# Exploring a minibinder's interface with a DUF1795 protein

The target is a DUF1795 domain-containing protein.

Target sequence: MSRLPEHIHWFSWNTRISLELPIGFEEEQEDAESATAIYADDPDDDGNPIARVMARTVALPTGAPDDSFRRLAHEAASMDGHTVIASHELEIDGMPAVRQLLRQYYEESEVIRHETYAQAANLVFTIIALTSADRQDDYLSAFDHAADTARFILLP

Starting minibinder sequence: MKKITKKEFLYQDAAFLLVLIGFLSEALREILKSGSSSESKSDFKEVLKQYKSVVKEYNEIMKELQ

This is the structural model for those sequences.
Amino acid sequence: MSRLPEHIHWFSWNTRISLELPIGFEEEQEDAESATAIYADDPDDDGNPIARVMARTVALPTGAPDDSFRRLAHEAASMDGHTVIASHELEIDGMPAVRQLLRQYYEESEVIRHETYAQAANLVFTIIALTSADRQDDYLSAFDHAADTARFILLP
Amino acid sequence: MKKITKKEFLYQDAAFLLVLIGFLSEALREILKSGSSSESKSDFKEVLKQYKSVVKEYNEIMKELQ
Repeated sequence: MSRLPEHIHWFSWNTRISLELPIGFEEEQEDAESATAIYADDPDDDGNPIARVMARTVALPTGAPDDSFRRLAHEAASMDGHTVIASHELEIDGMPAVRQLLRQYYEESEVIRHETYAQAANLVFTIIALTSADRQDDYLSAFDHAADTARFILLP
Repeated sequence: MKKITKKEFLYQDAAFLLVLIGFLSEALREILKSGSSSESKSDFKEVLKQYKSVVKEYNEIMKELQ
């Protein structure tokens, strides 16, 4: 018997990704034609959030290698200024996926990146979550949950 | 500092878009190596459309960071 959820179910037709986030996250989408959905927690009057989650779908050509999601994750982790804290493979919604935790610096800020990349045929689904390093203990479970609850709608 | 500044998350978005640009660029090169079938031409067109959209997104963010 589950309790009433403290989480809200989010879905975007642009991305075809659904996921669950704690109460408090708000949907933010600046480009209606984008294959990206953005969710932010506790934005201030200037739009600066405590935490941010971006879901995006990448469409590859027919016959794309089935390890394309690993290659994209590797390229993302290899950018200058990124340090890999952890990385492992898993299955999400029956699809092979990789999750990586990265540390990155920008100006005076240290940011934690929680990234999940999953693949079905020629589609790569990405869920990229951010928080400042001093808030990671508050948010990493929520980011795990969002990615673990993700579902990918493969049909139009 | 507890909040992610607007400049910070725009920088993060731009950084990931650069990764996508390189990734899609490689996909386009691989299609060209595969030959000139009608299927390859259709794939090229669709990937190129996505590539252009990502480049446009990247350029818009970089203008805002200025």

All structures and binding outcomes here are computed predictions, and none has been measured in an assay.

## The first helix and its leading loop

Problem. Binder Glu8 lies against target Tyr106 and Val111 and hydrogen-bonds to Ser109. Does predicted binding get better or worse with E8I?

Solution. Most likely neither, so the starting sequence remains the working design. Isoleucine keeps only the Tyr106 contact, which suggests that the hydrogen bond is dispensable.

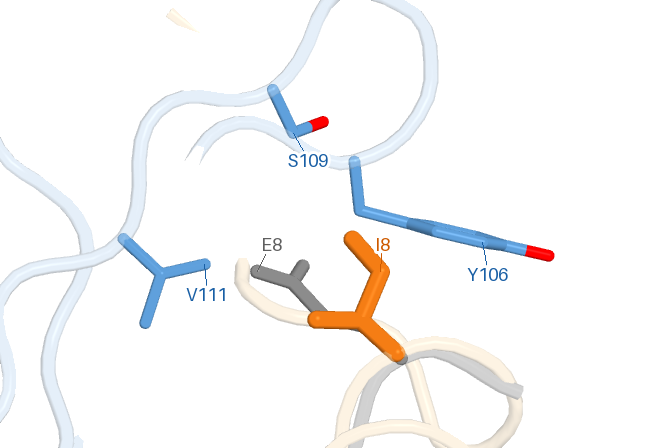
E8I beside target Tyr106, Ser109 and Val111, with the old side chain gray, the new one orange and target residues blue. Only one of the repeated predictions is pictured each time, with dashes for its possible hydrogen bonds; a bond that most other predictions lack is treated as absent in the text.

Problem. Binder Phe9 rests on target Pro49 and Arg52, and binder Tyr11 on target Tyr106. Does F9R with Y11M improve affinity?

Solution. No, predicted affinity is steady. Both replacements keep those partners. Arg9 adds a hydrogen bond to target Asn48, perhaps offset by repulsion from Arg52.

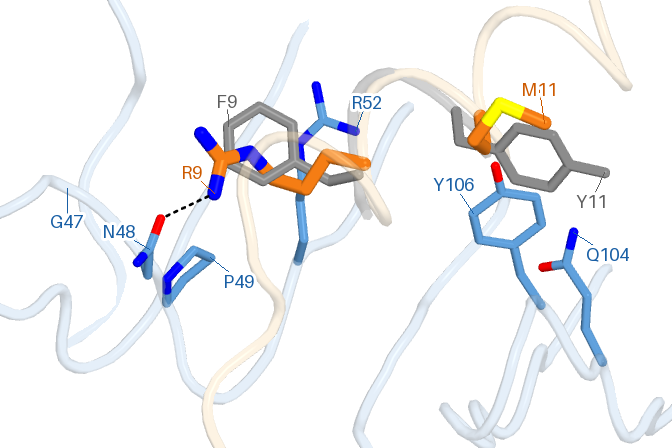
F9R and Y11M with target Asn48, Pro49, Arg52 and Tyr106.

Problem. E8Y replaces the glutamate bonded to target Ser109, and A15P an alanine touching target Met79. Is this variant predicted to bind better?

Solution. No, it is predicted to be comparable, although the binder shifts position. Tyr8 only grazes target Tyr106, and Pro15 meets target His82. Proline usually strains a helix, but new contacts elsewhere may compensate.

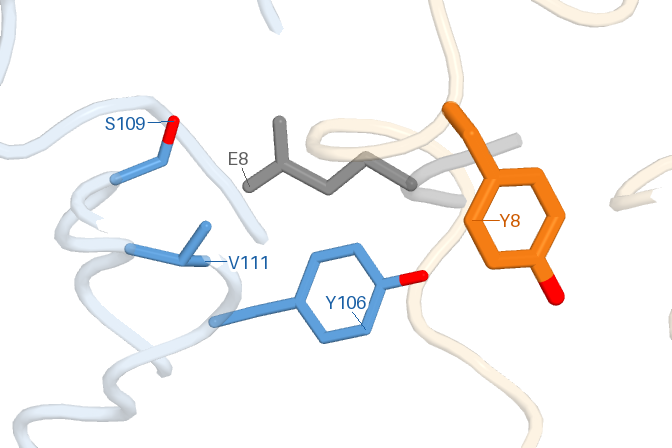
E8Y with target Tyr106, Ser109 and Val111.

Problem. Binder Phe16 sits on target Tyr117 and Ile128, and binder Glu8 by target Tyr106, Ser109 and Val111. Does binding get better or worse with E8L and F16E?

Solution. Far worse, the prediction says. Leu8 still touches target Tyr106 and Val111, while Glu16 loses target Tyr117 and forms a salt bridge with Arg56. Since position 8 tolerates other substitutions, the likelier cause is a charge placed on a hydrophobic patch.

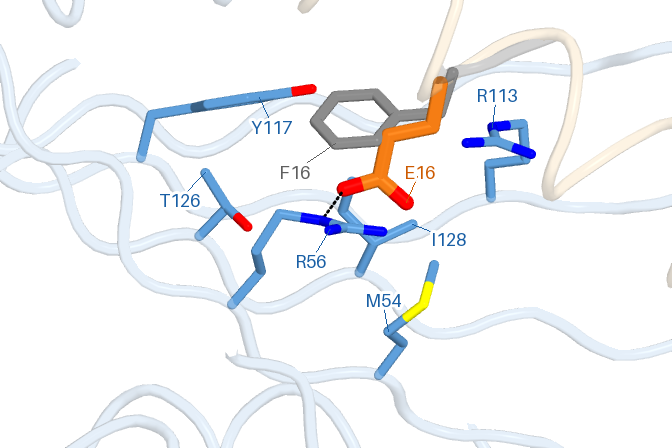
F16E with target Arg56, Tyr117 and Ile128.

Problem. Binder Gln12 hydrogen-bonds to target Gln104 and Arg113 and touches Leu130. Does Q12K improve affinity?

Solution. No, predicted affinity drops. Lysine bonds to target Ser109 and, through its backbone, to Arg113, but loses the bond to Gln104. Its positive charge may be unwelcome near that arginine.

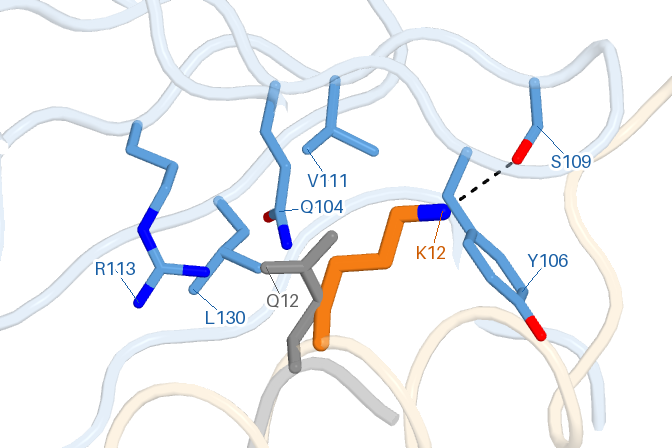
Q12K with target Gln104, Ser109, Arg113 and Leu130.

Problem. M1S changes a loop residue that brushes target Asp134, and F9W enlarges the ring on target Pro49 and Arg52. Is this variant predicted to be the better binder?

Solution. Yes, it is predicted better and becomes the working design. Ser1 hydrogen-bonds to target Asp134. Trp9 keeps the old contacts, reaches target Leu130 and bonds to the Pro49 backbone. Tryptophan's larger surface and ring NH plausibly help, though neither substitution is tested alone.

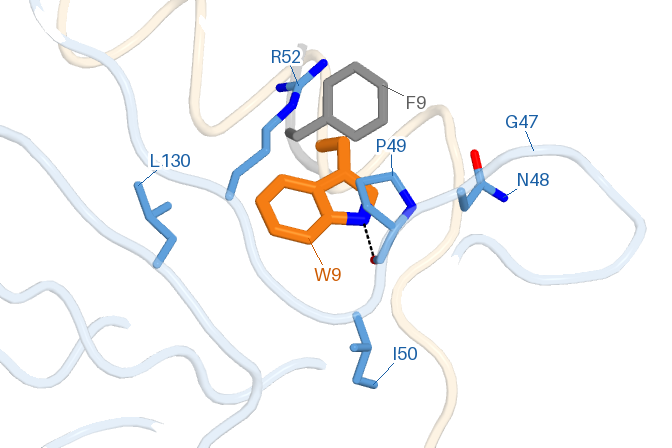
F9W with target Pro49, Arg52 and Leu130.

## Along the target's helix and sheet

Problem. Binder Glu8 touches target Tyr106 and Ser109, while binder Val19 meets Glu75, Ala76 and Met79 on the target's helix. Does binding get better or worse with E8H and V19L?

Solution. Neither, by prediction, and the working design stands. His8 loses the bond to target Ser109, and Leu19 adds target Leu72. There seems to be room for a larger side chain, without clear benefit.

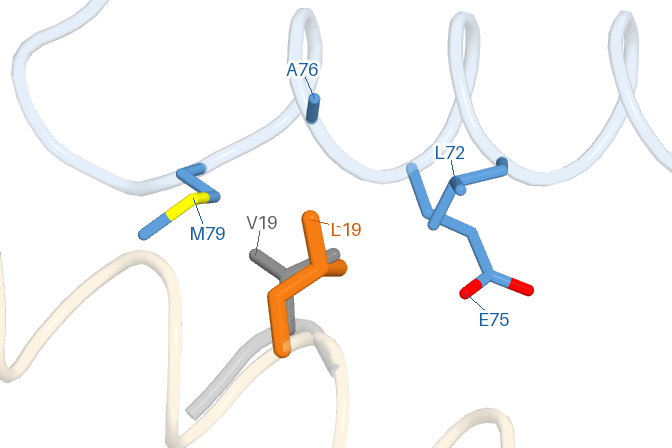
V19L with target Leu72, Glu75, Ala76 and Met79.

Problem. Binder Phe23 nestles against target Leu60, Ser68 and Leu72, a turn beyond where binder Val19 meets the target's helix. Does V19M with F23K improve affinity?

Solution. No, predicted affinity falls sharply. Met19 makes the same contacts as the tolerated leucine, but Lys23 abandons the ring's partners for a salt bridge with target Glu75. Lost hydrophobic packing is the probable cause.

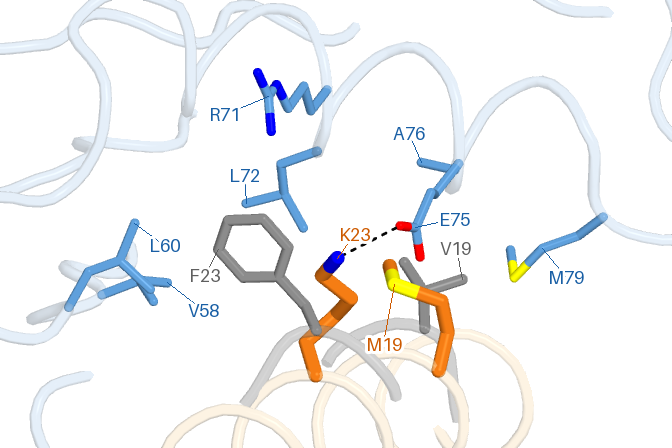
V19M and F23K with target Leu60, Leu72, Glu75 and Met79.

Problem. In the working design, Phe16 covers target Met54, Tyr117 and Ile128. Is the F16Y variant predicted to bind better?

Solution. No, it is predicted worse. Tyrosine hydrogen-bonds to target Thr126 and touches Arg56, but leaves Tyr117. Burying its hydroxyl may cost more than the new bond repays.

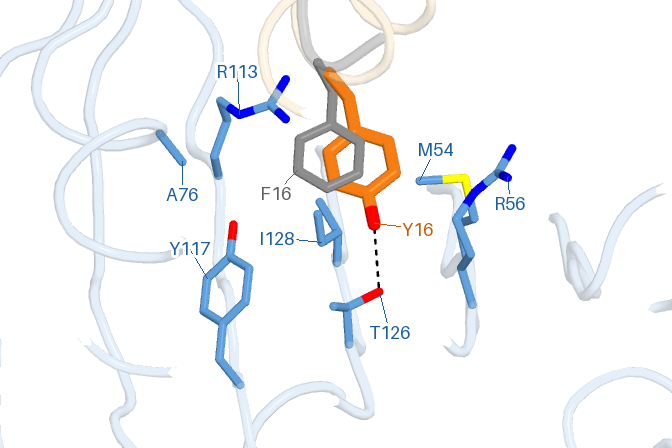
F16Y with target Met54, Arg56, Tyr117, Thr126 and Ile128.

## Where both binder helices meet the target

Problem. Glu57, in the binder's second helix, forms a salt bridge with target Arg56 and a hydrogen bond with Ser34. Does binding get better or worse when E57L accompanies F16M, which replaces the ring on target Met54, Tyr117 and Ile128?

Solution. Much worse, as modelled. Both new side chains make only glancing contact. The lost packing and the lost salt bridge could each contribute.

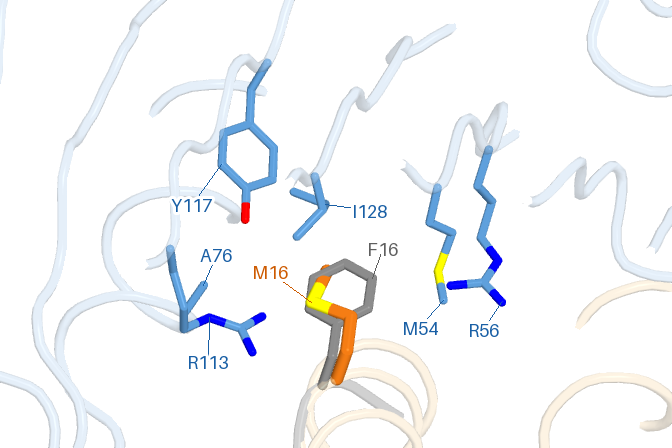
F16M with target Met54, Arg56, Tyr117 and Ile128.

Problem. Q12K replaces the partner of target Gln104 and Arg113, and E57L that of target Arg56 and Ser34. Does the pair improve affinity?

Solution. No, computed affinity drops steeply. Lys12 again bonds to target Ser109, and Leu57 merely skims target Ser34. Q12K alone costs less in the starting design, so Glu57 probably matters too.

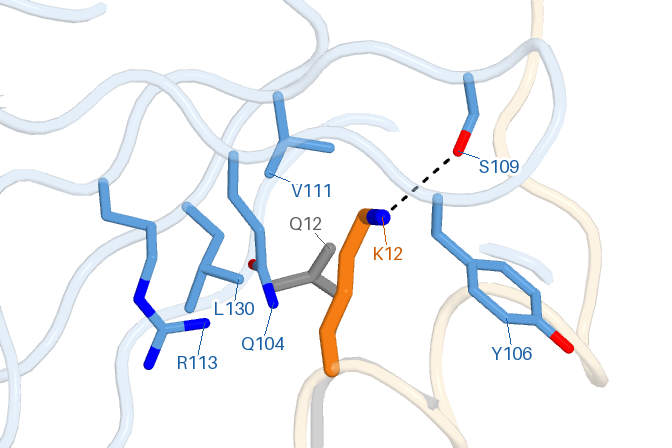
Q12K with target Gln104, Ser109, Val111 and Arg113.

Problem. Binder Glu39, in the second helix, hydrogen-bonds to Thr62 in a target loop. Is the E39M variant predicted to be the better binder?

Solution. No, it is predicted comparable and is not kept. Methionine leans on target Pro61 instead, apparently an even trade of a polar contact for a nonpolar one.

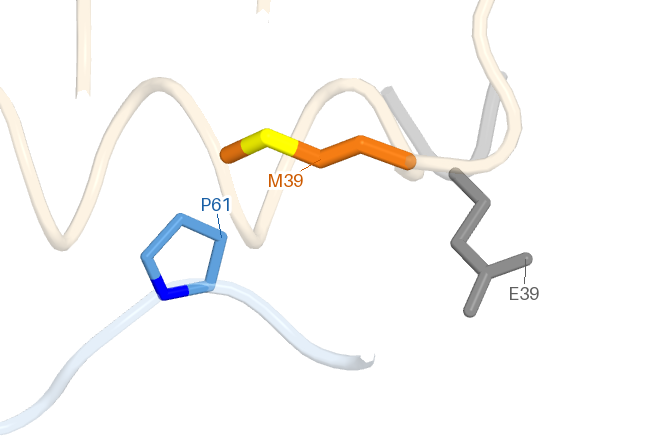
E39M beside target Pro61, with the old binder laid onto the new pose.

Problem. Binder Glu46, further along that helix, has no consistent target partner. Does predicted binding get better or worse with E46I?

Solution. Most likely neither. Isoleucine just reaches target Ala59, probably burying too little surface to matter.

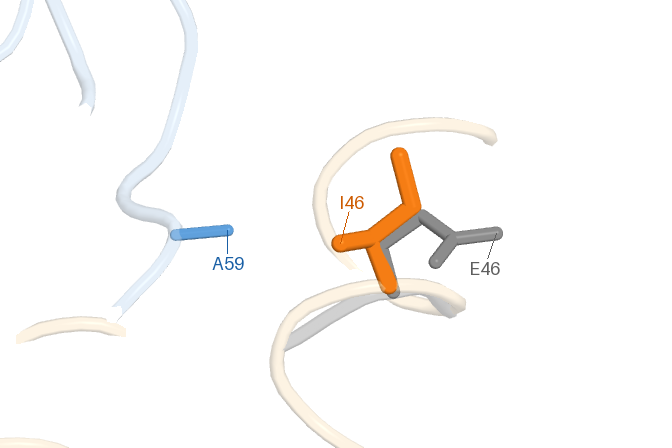
E46I beside target Ala59.

## The first helix's contact face

Problem. F23N replaces the binder's ring on target Leu60, Ser68 and Leu72. Does it improve affinity?

Solution. No, predicted affinity is far lower. Asparagine hydrogen-bonds to target Glu75 but gives up the ring's contacts. This lone substitution supports the inference that position 23 needs hydrophobic bulk.

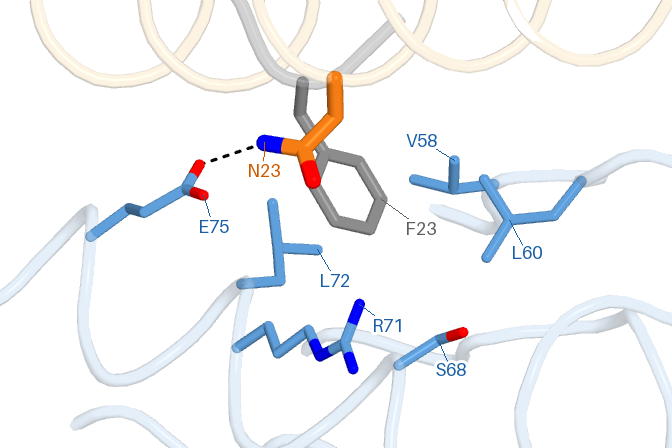
F23N with target Leu60, Ser68, Leu72 and Glu75.

Problem. F16M and F23R replace the rings on the target's Ile128 and Leu72 patches, respectively. Is this variant predicted to bind better?

Solution. No, it is predicted far worse. Met16 retains only target Tyr117. Arg23 touches target Leu60 and Leu72 and pairs with Glu75, but approaches the positive Arg71. Flexible chains seem poor substitutes for these rings, though their separate costs are unknown.

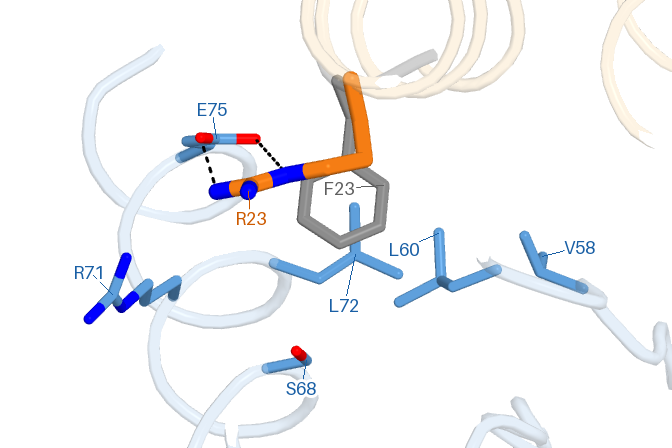
F23R with target Leu60, Arg71, Leu72 and Glu75.

Problem. Binder Glu8 bonds to target Ser109, and binder Gln12 to target Gln104 and Arg113. Does predicted binding get better or worse with E8D and Q12I?

Solution. Most likely neither. Asp8 keeps its hydrogen bond, while Ile12 exchanges glutamine's bonds for contact with target Val111. Lysine's penalty at position 12 may therefore owe more to charge than to lost bonds.

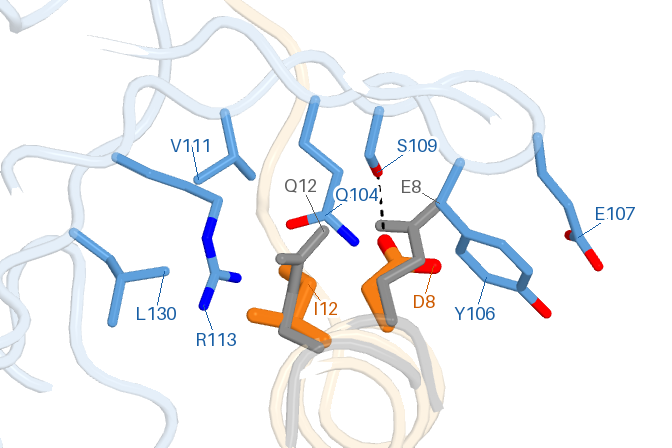
Q12I and E8D with target Gln104, Ser109, Val111 and Arg113.

## The rim of the interface

Problem. Binder Thr5 and Lys6, where the first helix begins, lightly touch target Asn48. Does T5I with K6T improve affinity?

Solution. No, modelled affinity drops. Ile5 has no stable partner, Thr6 grazes target Gly47 and Asn48, and the binder's leading loop loses packing against target Asp134 and Glu108. These small changes do not clearly explain the result.

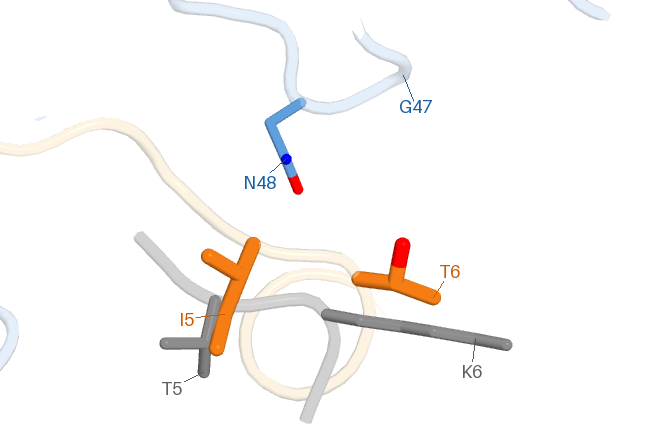
K6T and T5I with target Gly47 and Asn48.

Problem. Binder Lys49, in the second helix, makes no lasting target contact. Is the K49R variant predicted to be the better binder?

Solution. Yes, it is predicted better and becomes the working design. Arginine hydrogen-bonds to the backbone of target Glu33. The charge is unchanged, so its longer reach and additional donors are the likely advantage.

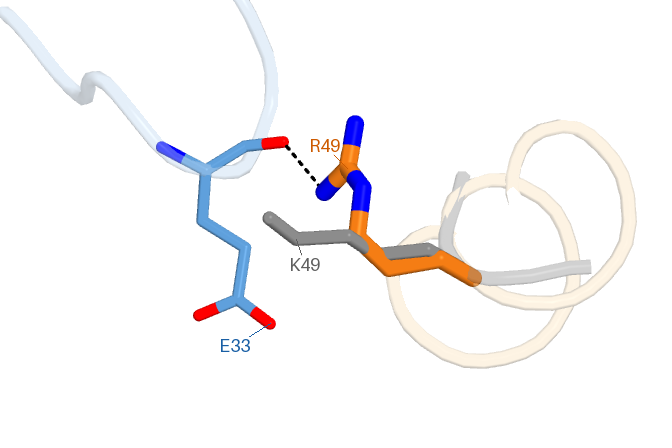
K49R beside target Glu33.

## The whole interface

The best design overall carries M1S, F9W and K49R. It is predicted to bind better than the starting design, with a confidently modelled interface.

Final sequence: SKKITKKEWLYQDAAFLLVLIGFLSEALREILKSGSSSESKSDFKEVLRQYKSVVKEYNEIMKELQ

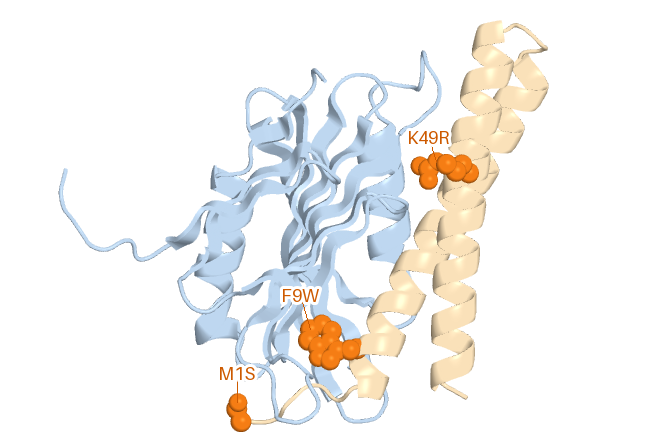
The final complex, with the target pale blue, the binder pale orange and side chains that differ from the start as orange spheres.

The predictions favor phenylalanine at binder positions 16 and 23, the first on target Met54, Tyr117 and Ile128, the second on target Leu60 and Leu72. Every variant replacing either ring loses predicted affinity, even when it gains a salt bridge or hydrogen bond.

Around these anchors, they favor binder Trp9 together with Ser1, Arg49 reaching the target backbone, and probably Glu57 opposite target Arg56. Binder position 8 accepts varied side chains, and positions 11, 19, 39 and 46 each tolerate a substitution without gain. The predictions argue against polar or charged groups at either anchor, lysine at position 12, and the pairing of T5I with K6T.